Side-chain swaps in a minibinder against a DUF6892 domain-containing protein

The binder covered an acidic surface on a DUF6892 domain-containing protein from Micromonosporaceae, where loops rich in aspartate and glycine lie between helices and strands. All structures and binding outcomes described here were predicted by computation, and none was measured.

Target sequence: MTIVFADRGLHLGVLNALLDNDVVTEEDLTAIIESTGPDGPDDGYPGPGPRLAASLDLLHAVPVPSAAAAGITELDFDGGNDIYMLVEQALDIDTGGESDDYNVSSLEGIQALSGLESLDLDGHGYHPAPLDLTPLTGHPNLSKLFLTGDCTGAEALESLPALRDLDVSLAQLDDPDVLDRLEARGVKVHR

Starting minibinder, 89 residues: GRLLGHMPFGGFPFREINRIVRSLGLDPRELYISLWPAKREYKKLKKKASPEEIKRYVRESFEEIIKEVSHPIVRRVLEEVRDRILESI

Folding the sequences together gives this model.
């Protein structure tokens, strides 16, 4: 069984976790990225910006084995993650890992990361549009969560049985009253 | 107080470092290039080295990076990153 996450930014973060876990190699991913380059097929795009988007679309198509997805325990989107550096080195570009093309805009499919304990949405875990938290609903193992930016579906946080640490100091929730109920339940909340 | 608002769970807060460096009117890209190899080696060491070996590497690599940085605020940020990584080990 394999998975392709609907959101490209989330999928990139998952591929980065697979690099960290030695499930995929830098060589395999670099070859995919370079297939859009000057020595690869003509993609018709002027300059490095469209080539970046094309390379990310090719990476988005790399299927993730379900067993490997279930084995991911930590996920973050910091601009210094290997996935972004591989792209930038292969394409000879330098955004410092901060291109908006890397951003996560949806958590759809995150339940496939059934072993996930720690999710840090700082870095590329925000978008100008609010992030919907409802895909997190009922996640069995998520215990440590950092949110940033405007979030909707805050009630999903109450459905996380393993949640112990929640950081919303850089976030705005659609229903902040949920935070008092989480603290009453024993969740450590940083706001 | 601390200069960093958030430490990513993976330990190297590139976005926050870049933001601070830019706010000082500086180009963060030289520092980013220095920090990225240190993050890679740290991640490899975390898989197989003892806590004492990892701490030694973190201290030594940050010492080398920090001594090439002249701006006192950037040095303090890097010292805070180092210290918070060490606390996590």
């Amino acid at each position: 069984m394999t998975i392709v996450f609907a959101d490209r930014g989330l999928h990139l973060g998952v591929l980065n976790a697979l690099l960290d876990n030695d499930v995929v190699t830098e060589e395999d991913l670099t070859a995919i990225i370079e297939s859009t380059g000057p020595d690869g097929p003509d993609d018709g795009y002027p300059g490095p910006g469209p080539r970046l988007a094309a390379s990310l679309d090719l990476l988005h198509a790399v299927p993730v084995p379900s067993a490997a997805a279930a084995g991911i325990t930590e996920l973050d989107f910091d601009g210094g993650n290997d996935i972004y550096m591989l792209v930038e080195q292969a394409l000879d570009i330098d955004t410092g890992g901060e291109s908006d093309d890397y951003n996560v805009s949806s958590l759809e499919g995150i339940q496939a990361l059934s072993g996930l304990e720690s999710l840090d949405l700082d870095g590329h875990g925000y978008h100008p549009a609010p992030l919907d938290l409802t895909p997190l609903t009922g996640h069995p193992n998520l215990s440590k969560l950092f949110l940033t930016g405007d979030c909707t579906g805050a009630e999903a946080l109450e459905s996380l049985p393993a949640l112990r640490d929640l950081d919303v100091s850089l976030a705005q929730l659609d229903d902040p009253d949920v935070l008092d109920r989480l603290e009453a339940r024993g969740v450590k909340v940083h706001r | 107080g601390r200069l960093l608002g958030h430490m990513p769970f993976g330990g190297f807060p590139f976005r926050e470092i870049n933001r601070i460096v830019r706010s000082l009117g500086l180009d963060p890209r030289e520092l980013y290039i220095s920090l990225w190899p240190a993050k890679r080696e740290y991640k490899k060491l975390k898989k197989k080295a003892s806590p004492e070996e990892i701490k030694r590497y973190v201290r030594e690599s940050f010492e080398e990076i920090i001594k090439e940085v002249s701006h006192p605020i950037v040095r303090r940020v890097l010292e805070e990153v180092r210290d918070r990584i060490l606390e996590s080990i």

Each design was made from the best binder so far, called the template, and compared with it. Swaps always refer to binder residues.

The first design carried Pro13Glu/Phe14Gly/Lys39Tyr. Loop residue Pro13 had grazed target Asp78. Phe14, in helix 1, had lain against target Asp78 and Gly80, bonding to the former through its backbone, while Lys39, in helix 2, had salt-bridged Asp78 and contacted target Gly80 and Asn81. Relative to the template, the swaps greatly weakened the predicted association. No reliable pose emerged, perhaps because packing and charge pairing around Asp78 were disturbed together.

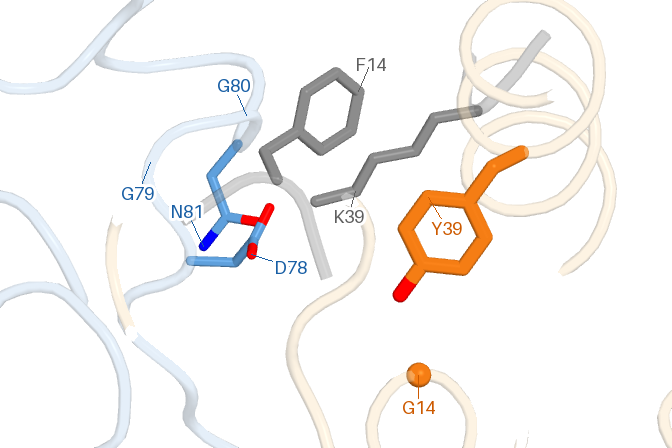
Lys39Tyr and Phe14Gly near target Asp78, Gly80 and Asn81, with old side chains gray, new ones orange and target residues blue. In every panel, a dashed line is a polar contact in that particular model; some don't hold up in repeat predictions, and the text doesn't count them.

In Pro8Leu/Phe12Tyr/Lys47Asp, the old loop residues had only brushed the target, but Lys47 in helix 2 had bonded to the backbone of target Asp20 and paired with target Asp22. This binder was predicted to stick far worse than the template. Its placement was uncertain, though repulsion between the new aspartate and those acids is a plausible contributor.

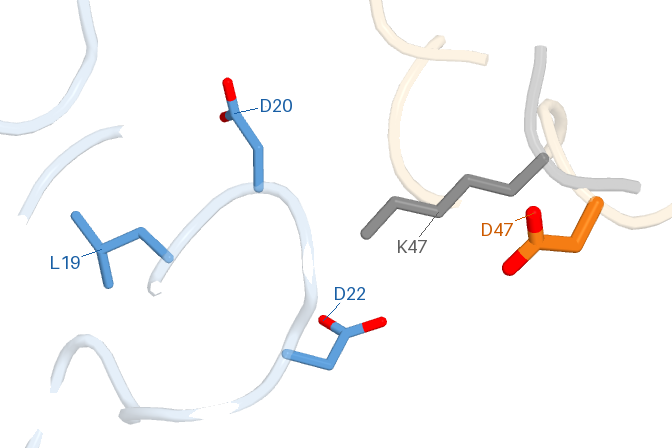
Lys47Asp, laid onto the template's pose, near target Asp20 and Asp22.

Lys39Gln alone replaced the lysine that had reached target Asp78, Gly80 and Asn81. The variant was modelled as a far worse binder than the template. It found no dependable pose. Glutamine can hydrogen-bond but has no charge, so this template probably relied on the salt bridge to Asp78.

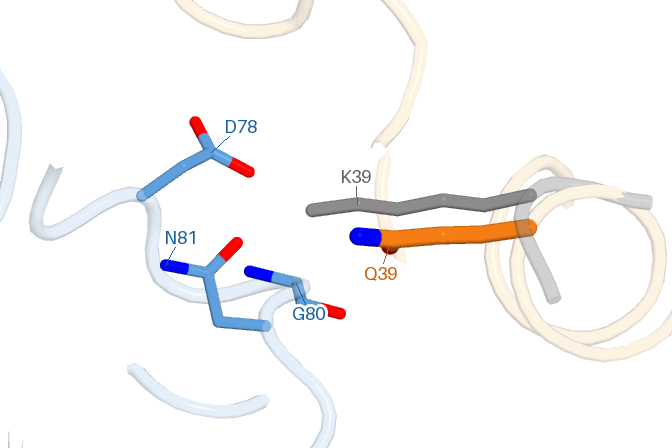
Lys39Gln beside target Asp78, Gly80 and Asn81.

Arg40Leu replaced a helix 2 arginine that had paired with target Glu26. Its predicted affinity came out far behind the template's. New contacts could not be assigned, but leucine cannot form that salt bridge, which likely mattered.

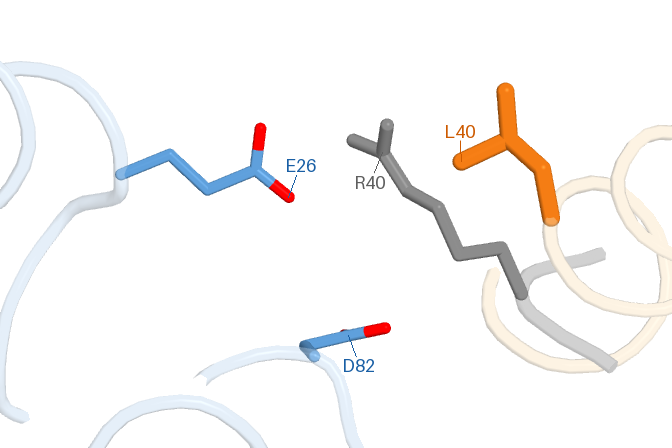
Arg40Leu, overlaid on the template's pose, with target Glu26 and Asp82.

Arg15Glu/Asn18Ser altered helix 1. Arg15 had salt-bridged target Asp122 and contacted target Gly123 and Tyr126, and Asn18 had hydrogen-bonded to target Gly96 and Glu98. The complex was expected to be much looser than the template's. No clear binding mode appeared. Charge reversal beside Asp122 is a likely cause, though the shortening at position 18 may have contributed.

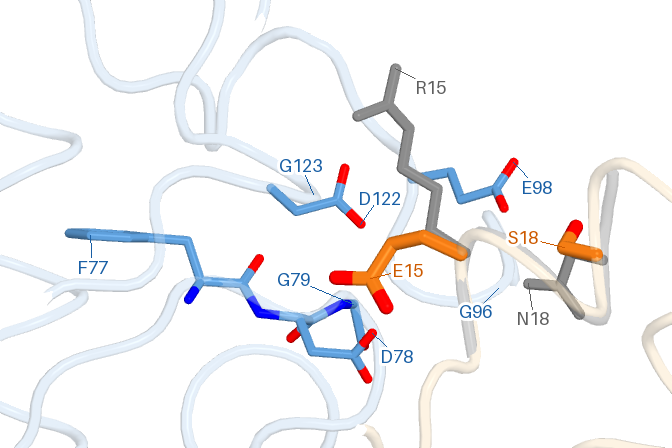
Arg15Glu/Asn18Ser on the template's pose, near target Gly96, Glu98, Asp122 and Gly123.

Tyr32Phe removed the hydroxyl from a helix 2 residue that had bonded to the backbone of target Gly79 and rested on target Met85 and Gly96. The swap left the predicted association about unchanged, and was not kept. Phe32 touched only Gly96. Binder Arg15 gained a salt bridge to target Glu98, while binder Asn18 lost its bond to Gly96. The hydroxyl appeared dispensable.

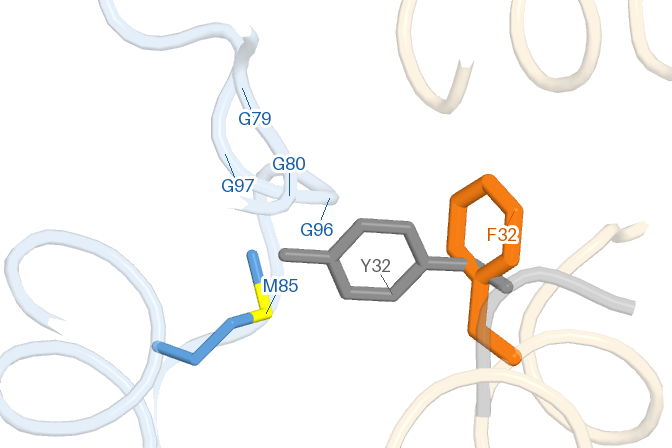
Tyr32Phe among target Gly79, Met85 and Gly96.

Arg15Gly/Arg29Leu/Lys43Arg changed the partner of target Asp122 along with two helix 2 residues: Arg29 had leaned on target Asp94, and Lys43 had paired with target Asp20. This binder was computed to stick far worse than the template. It could not be placed reliably. Losing two arginines against an acidic surface seems a likelier cause than the conservative swap at 43, but none was isolated.

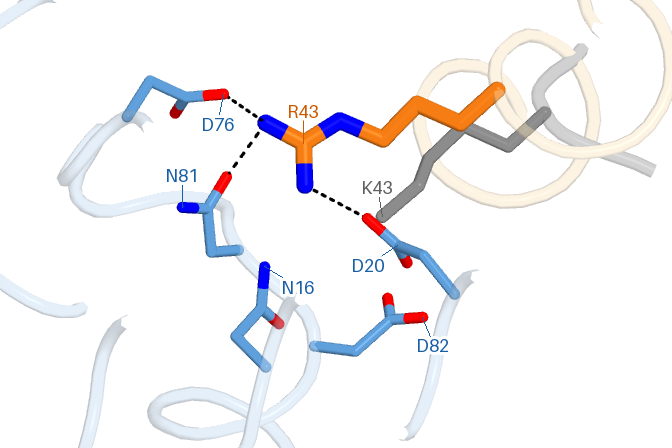
Lys43Arg near target Asn16, Asp20 and Asp82.

In Met7Leu/Tyr32Phe/Arg40Val, loop residue Met7 had skimmed target Asp120, Tyr32 had covered target Met85 and Gly96, and Arg40 had paired with target Glu26. The variant was predicted to be a far worse binder than the template, with no settled pose. Since Tyr32Phe alone had been neutral and Arg40Leu damaging, suspicion fell mainly on the missing arginine.

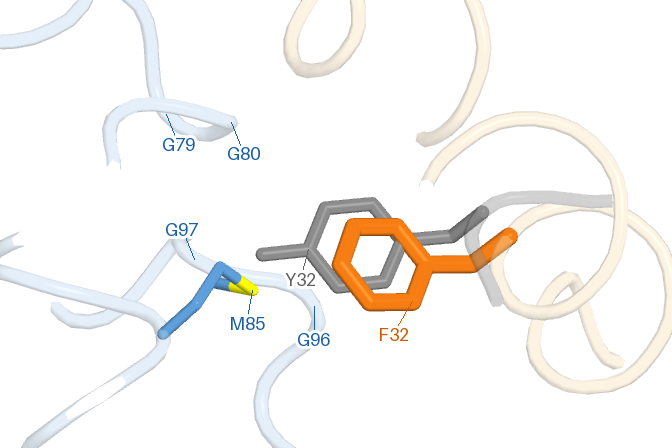
Tyr32Phe in this design, with target Gly79, Met85 and Gly96.

His6Phe/Phe14Ser/Lys47Arg spanned the interface. Loop residue His6 had hydrogen-bonded to target Asp120 and nestled against target Asp122 and Phe146. Phe14 had lain on target Asp78 and Gly80, and Lys47 had held target Asp20 and Asp22. Computed affinity fell far behind the template's. The pose was unresolved, but losing the histidine's bond, the ring at 14 or both could account for the drop.

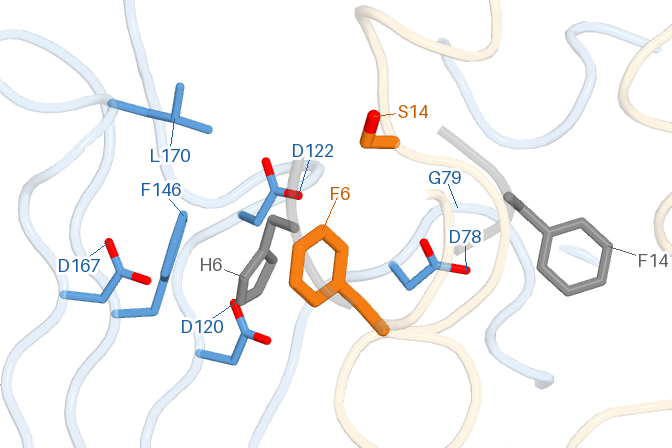
His6Phe and Phe14Ser on the template's pose, with target Asp78, Asp120, Asp122 and Phe146.

Pro8Arg replaced a loop proline in light contact with target Asp78 and Asp120. The modelled complex was likely looser than the template's, and its geometry was uncertain. Added positive charge was apparently not enough here, possibly because proline's rigidity helped shape the loop.

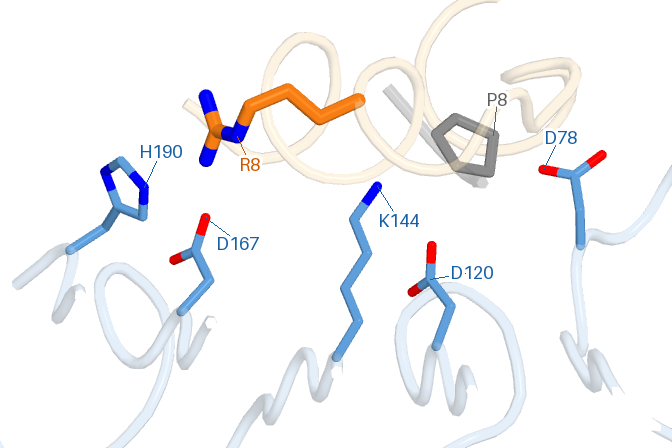
Pro8Arg, laid onto the template's pose, near target Asp78, Asp120 and Lys144.

Met7Ile/Pro13Phe/Lys47Tyr changed two loop residues at the fringe of the interface and the lysine that had engaged target Asp20 and Asp22. The swaps sharply weakened the predicted association relative to the template. No trustworthy pose remained. Tyrosine cannot replace the salt bridge, although the loop changes may also have hurt.

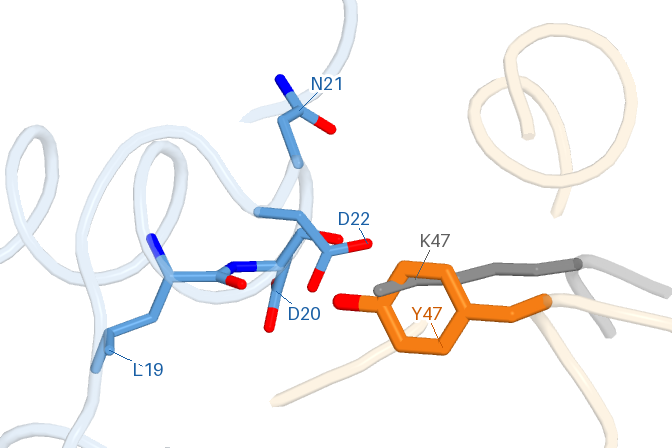
Lys47Tyr, overlaid on the template's pose, beside target Asp20 and Asp22.

In Phe9Ala/Gly10Thr/Ala38Val, loop residue Phe9 had sat against target Leu119, Asp120, Lys144 and Phe146, with a backbone bond to Asp120. Gly10 had just reached target Asp76, and Ala38 in helix 2 had made no lasting contact. The variant was predicted to be a better binder and became the template. Ala9 touched target Glu74, and both Ala9 and Thr10 made backbone hydrogen bonds to Asp76. Binder Arg15 gained contacts with target Phe77, Asp78 and Asp122, while binder Asn18, Trp36 and Lys39 lost their bonds to target Gly96, Asp82 and Asp78, respectively. The loop may have settled more favorably along Asp76, but no single swap could be credited.

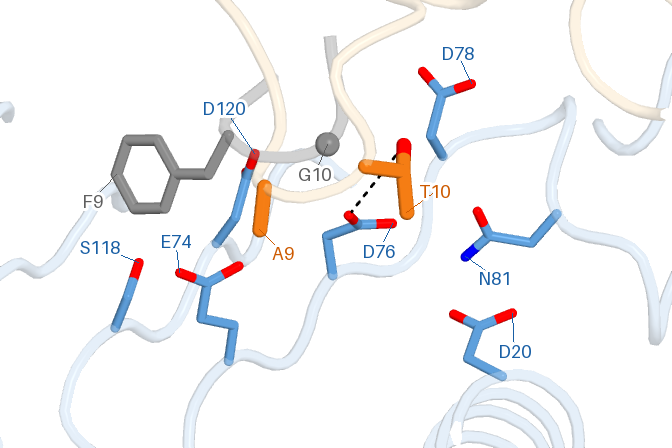
Phe9Ala and Gly10Thr with target Glu74, Asp76 and Asp120.

Gly5Leu enlarged a loop residue that had no persistent target contact. This binder was expected to stick worse than the new template. Leu5 made no lasting contact either, and binder Arg15 lost the contacts it had just gained. Local contacts did not explain this, so an indirect effect on loop shape is possible.

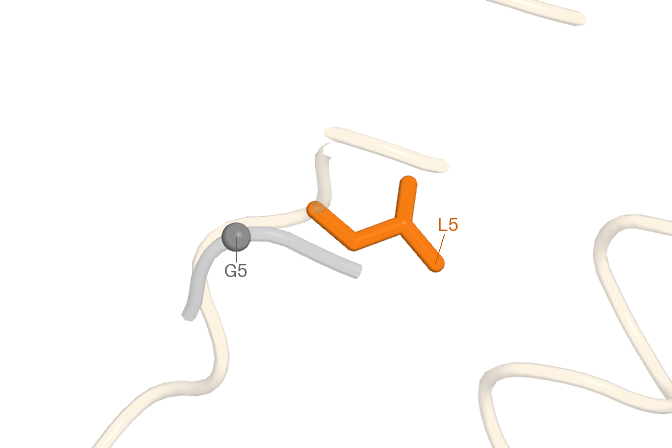
Gly5Leu, with no target residue near enough to draw.

In Pro8Met/Arg22Asp/Lys43Pro, Pro8 had rested on target Asp78, Arg22 in helix 1 had paired with target Glu98, and Lys43 had bridged target Asp20 and Asp82. Predicted affinity came out far behind the template's. No convincing pose formed. Both the reversed charge and a proline within helix 2 could have been disruptive.

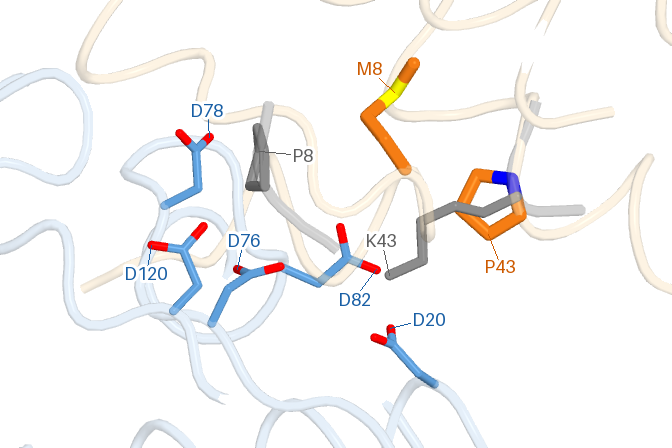
Pro8Met and Lys43Pro on the template's pose, near target Asp20, Asp78 and Asp82.

Arg29His/Lys39Gln replaced an arginine that by then salt-bridged target Asp94 and a lysine that hydrogen-bonded to target Gly80 and Asn81. The complex was predicted to be tighter, and this design became the template. His29 hydrogen-bonded to Asp94 and lay against it, and Gln39 kept the bond to the Gly80 backbone. Binder Ala9, Thr10 and Trp36 gained contacts with target Asp120, Glu74 and Asp82, respectively, while binder Arg19 and Lys43 lost salt bridges to target Asp122 and Asp82. Lys39Gln, so costly earlier, may have been tolerated because the lysine no longer paired with target Asp78, or because Arg29His compensated.

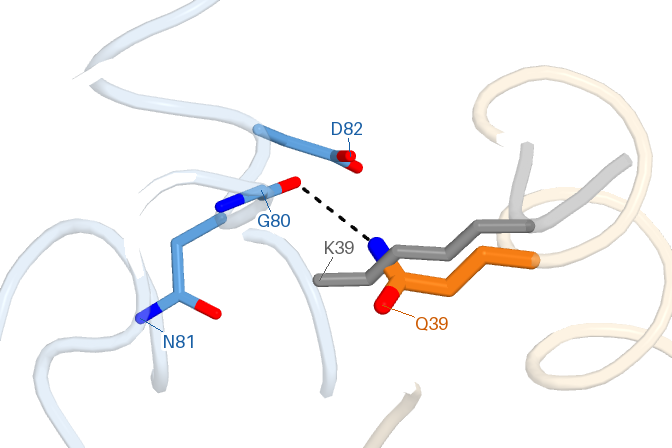
Lys39Gln beside target Gly80, Asn81 and Asp82.

Tyr32Met replaced the tyrosine that had bonded to target Gly79 and covered target Met85 and Gly96. Relative to the template, it strengthened the predicted association and was kept. Met32 gave up the hydrogen bond but touched both Met85 and Gly96, whereas phenylalanine, in an earlier template, had lost Met85. A flexible nonpolar chain may fit this patch better than a ring.

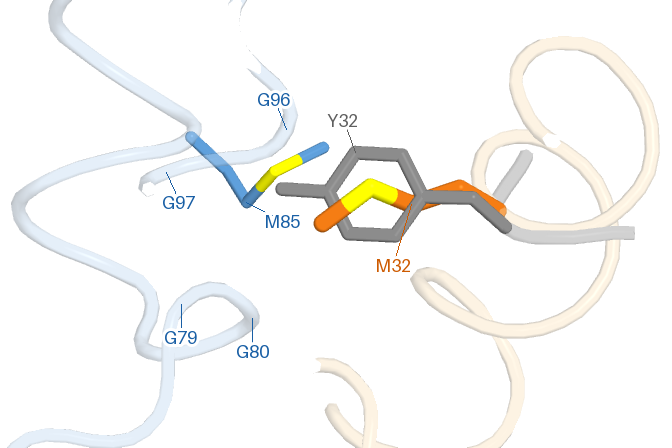
Tyr32Met among target Gly79, Met85 and Gly96.

The best design overall carried Phe9Ala/Gly10Thr/Arg29His/Tyr32Met/Ala38Val/Lys39Gln. It was predicted to bind far better than the starting minibinder, with a confidently modelled interface.

Final sequence: GRLLGHMPATGFPFREINRIVRSLGLDPHELMISLWPVQREYKKLKKKASPEEIKRYVRESFEEIIKEVSHPIVRRVLEEVRDRILESI

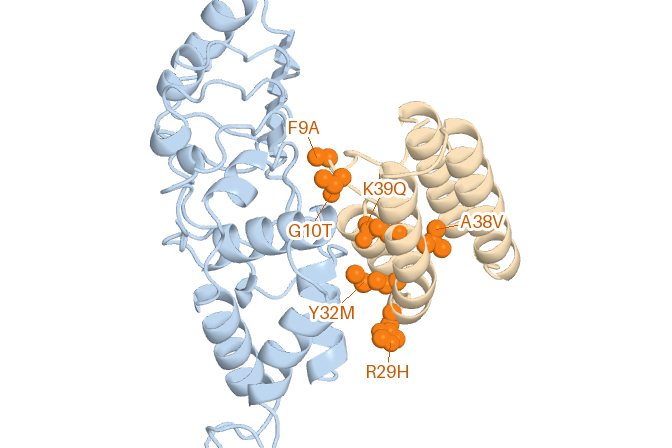
The whole final complex, with the target pale blue, the binder pale orange and side chains that differ from the start as orange spheres.

Against this target, the predictions favored positive side chains placed opposite particular acids: binder Arg40 at target Glu26, Lys43 at Asp20, Lys47 at Asp22 and Arg22 at Glu98, along with binder Arg15 beside target Gly123. Of these, only Arg40 was tested alone. In the binder's opening loop, they favored keeping Gly5, His6 and Pro8, with small residues at 9 and 10 whose backbones could bond to target Asp76. Binder Phe14, Met32 and Trp36 supplied nonpolar packing over target Gly80, Met85 and Gly96. Hydrogen-bonding histidine and glutamine suited binder positions 29 and 39 when introduced together after the loop had changed. The predictions disfavored designs that put acids in place of the basic contacts, stripped the ring from position 14 or inserted proline into helix 2. They also favored retesting a rejected swap once the contacts around it had shifted.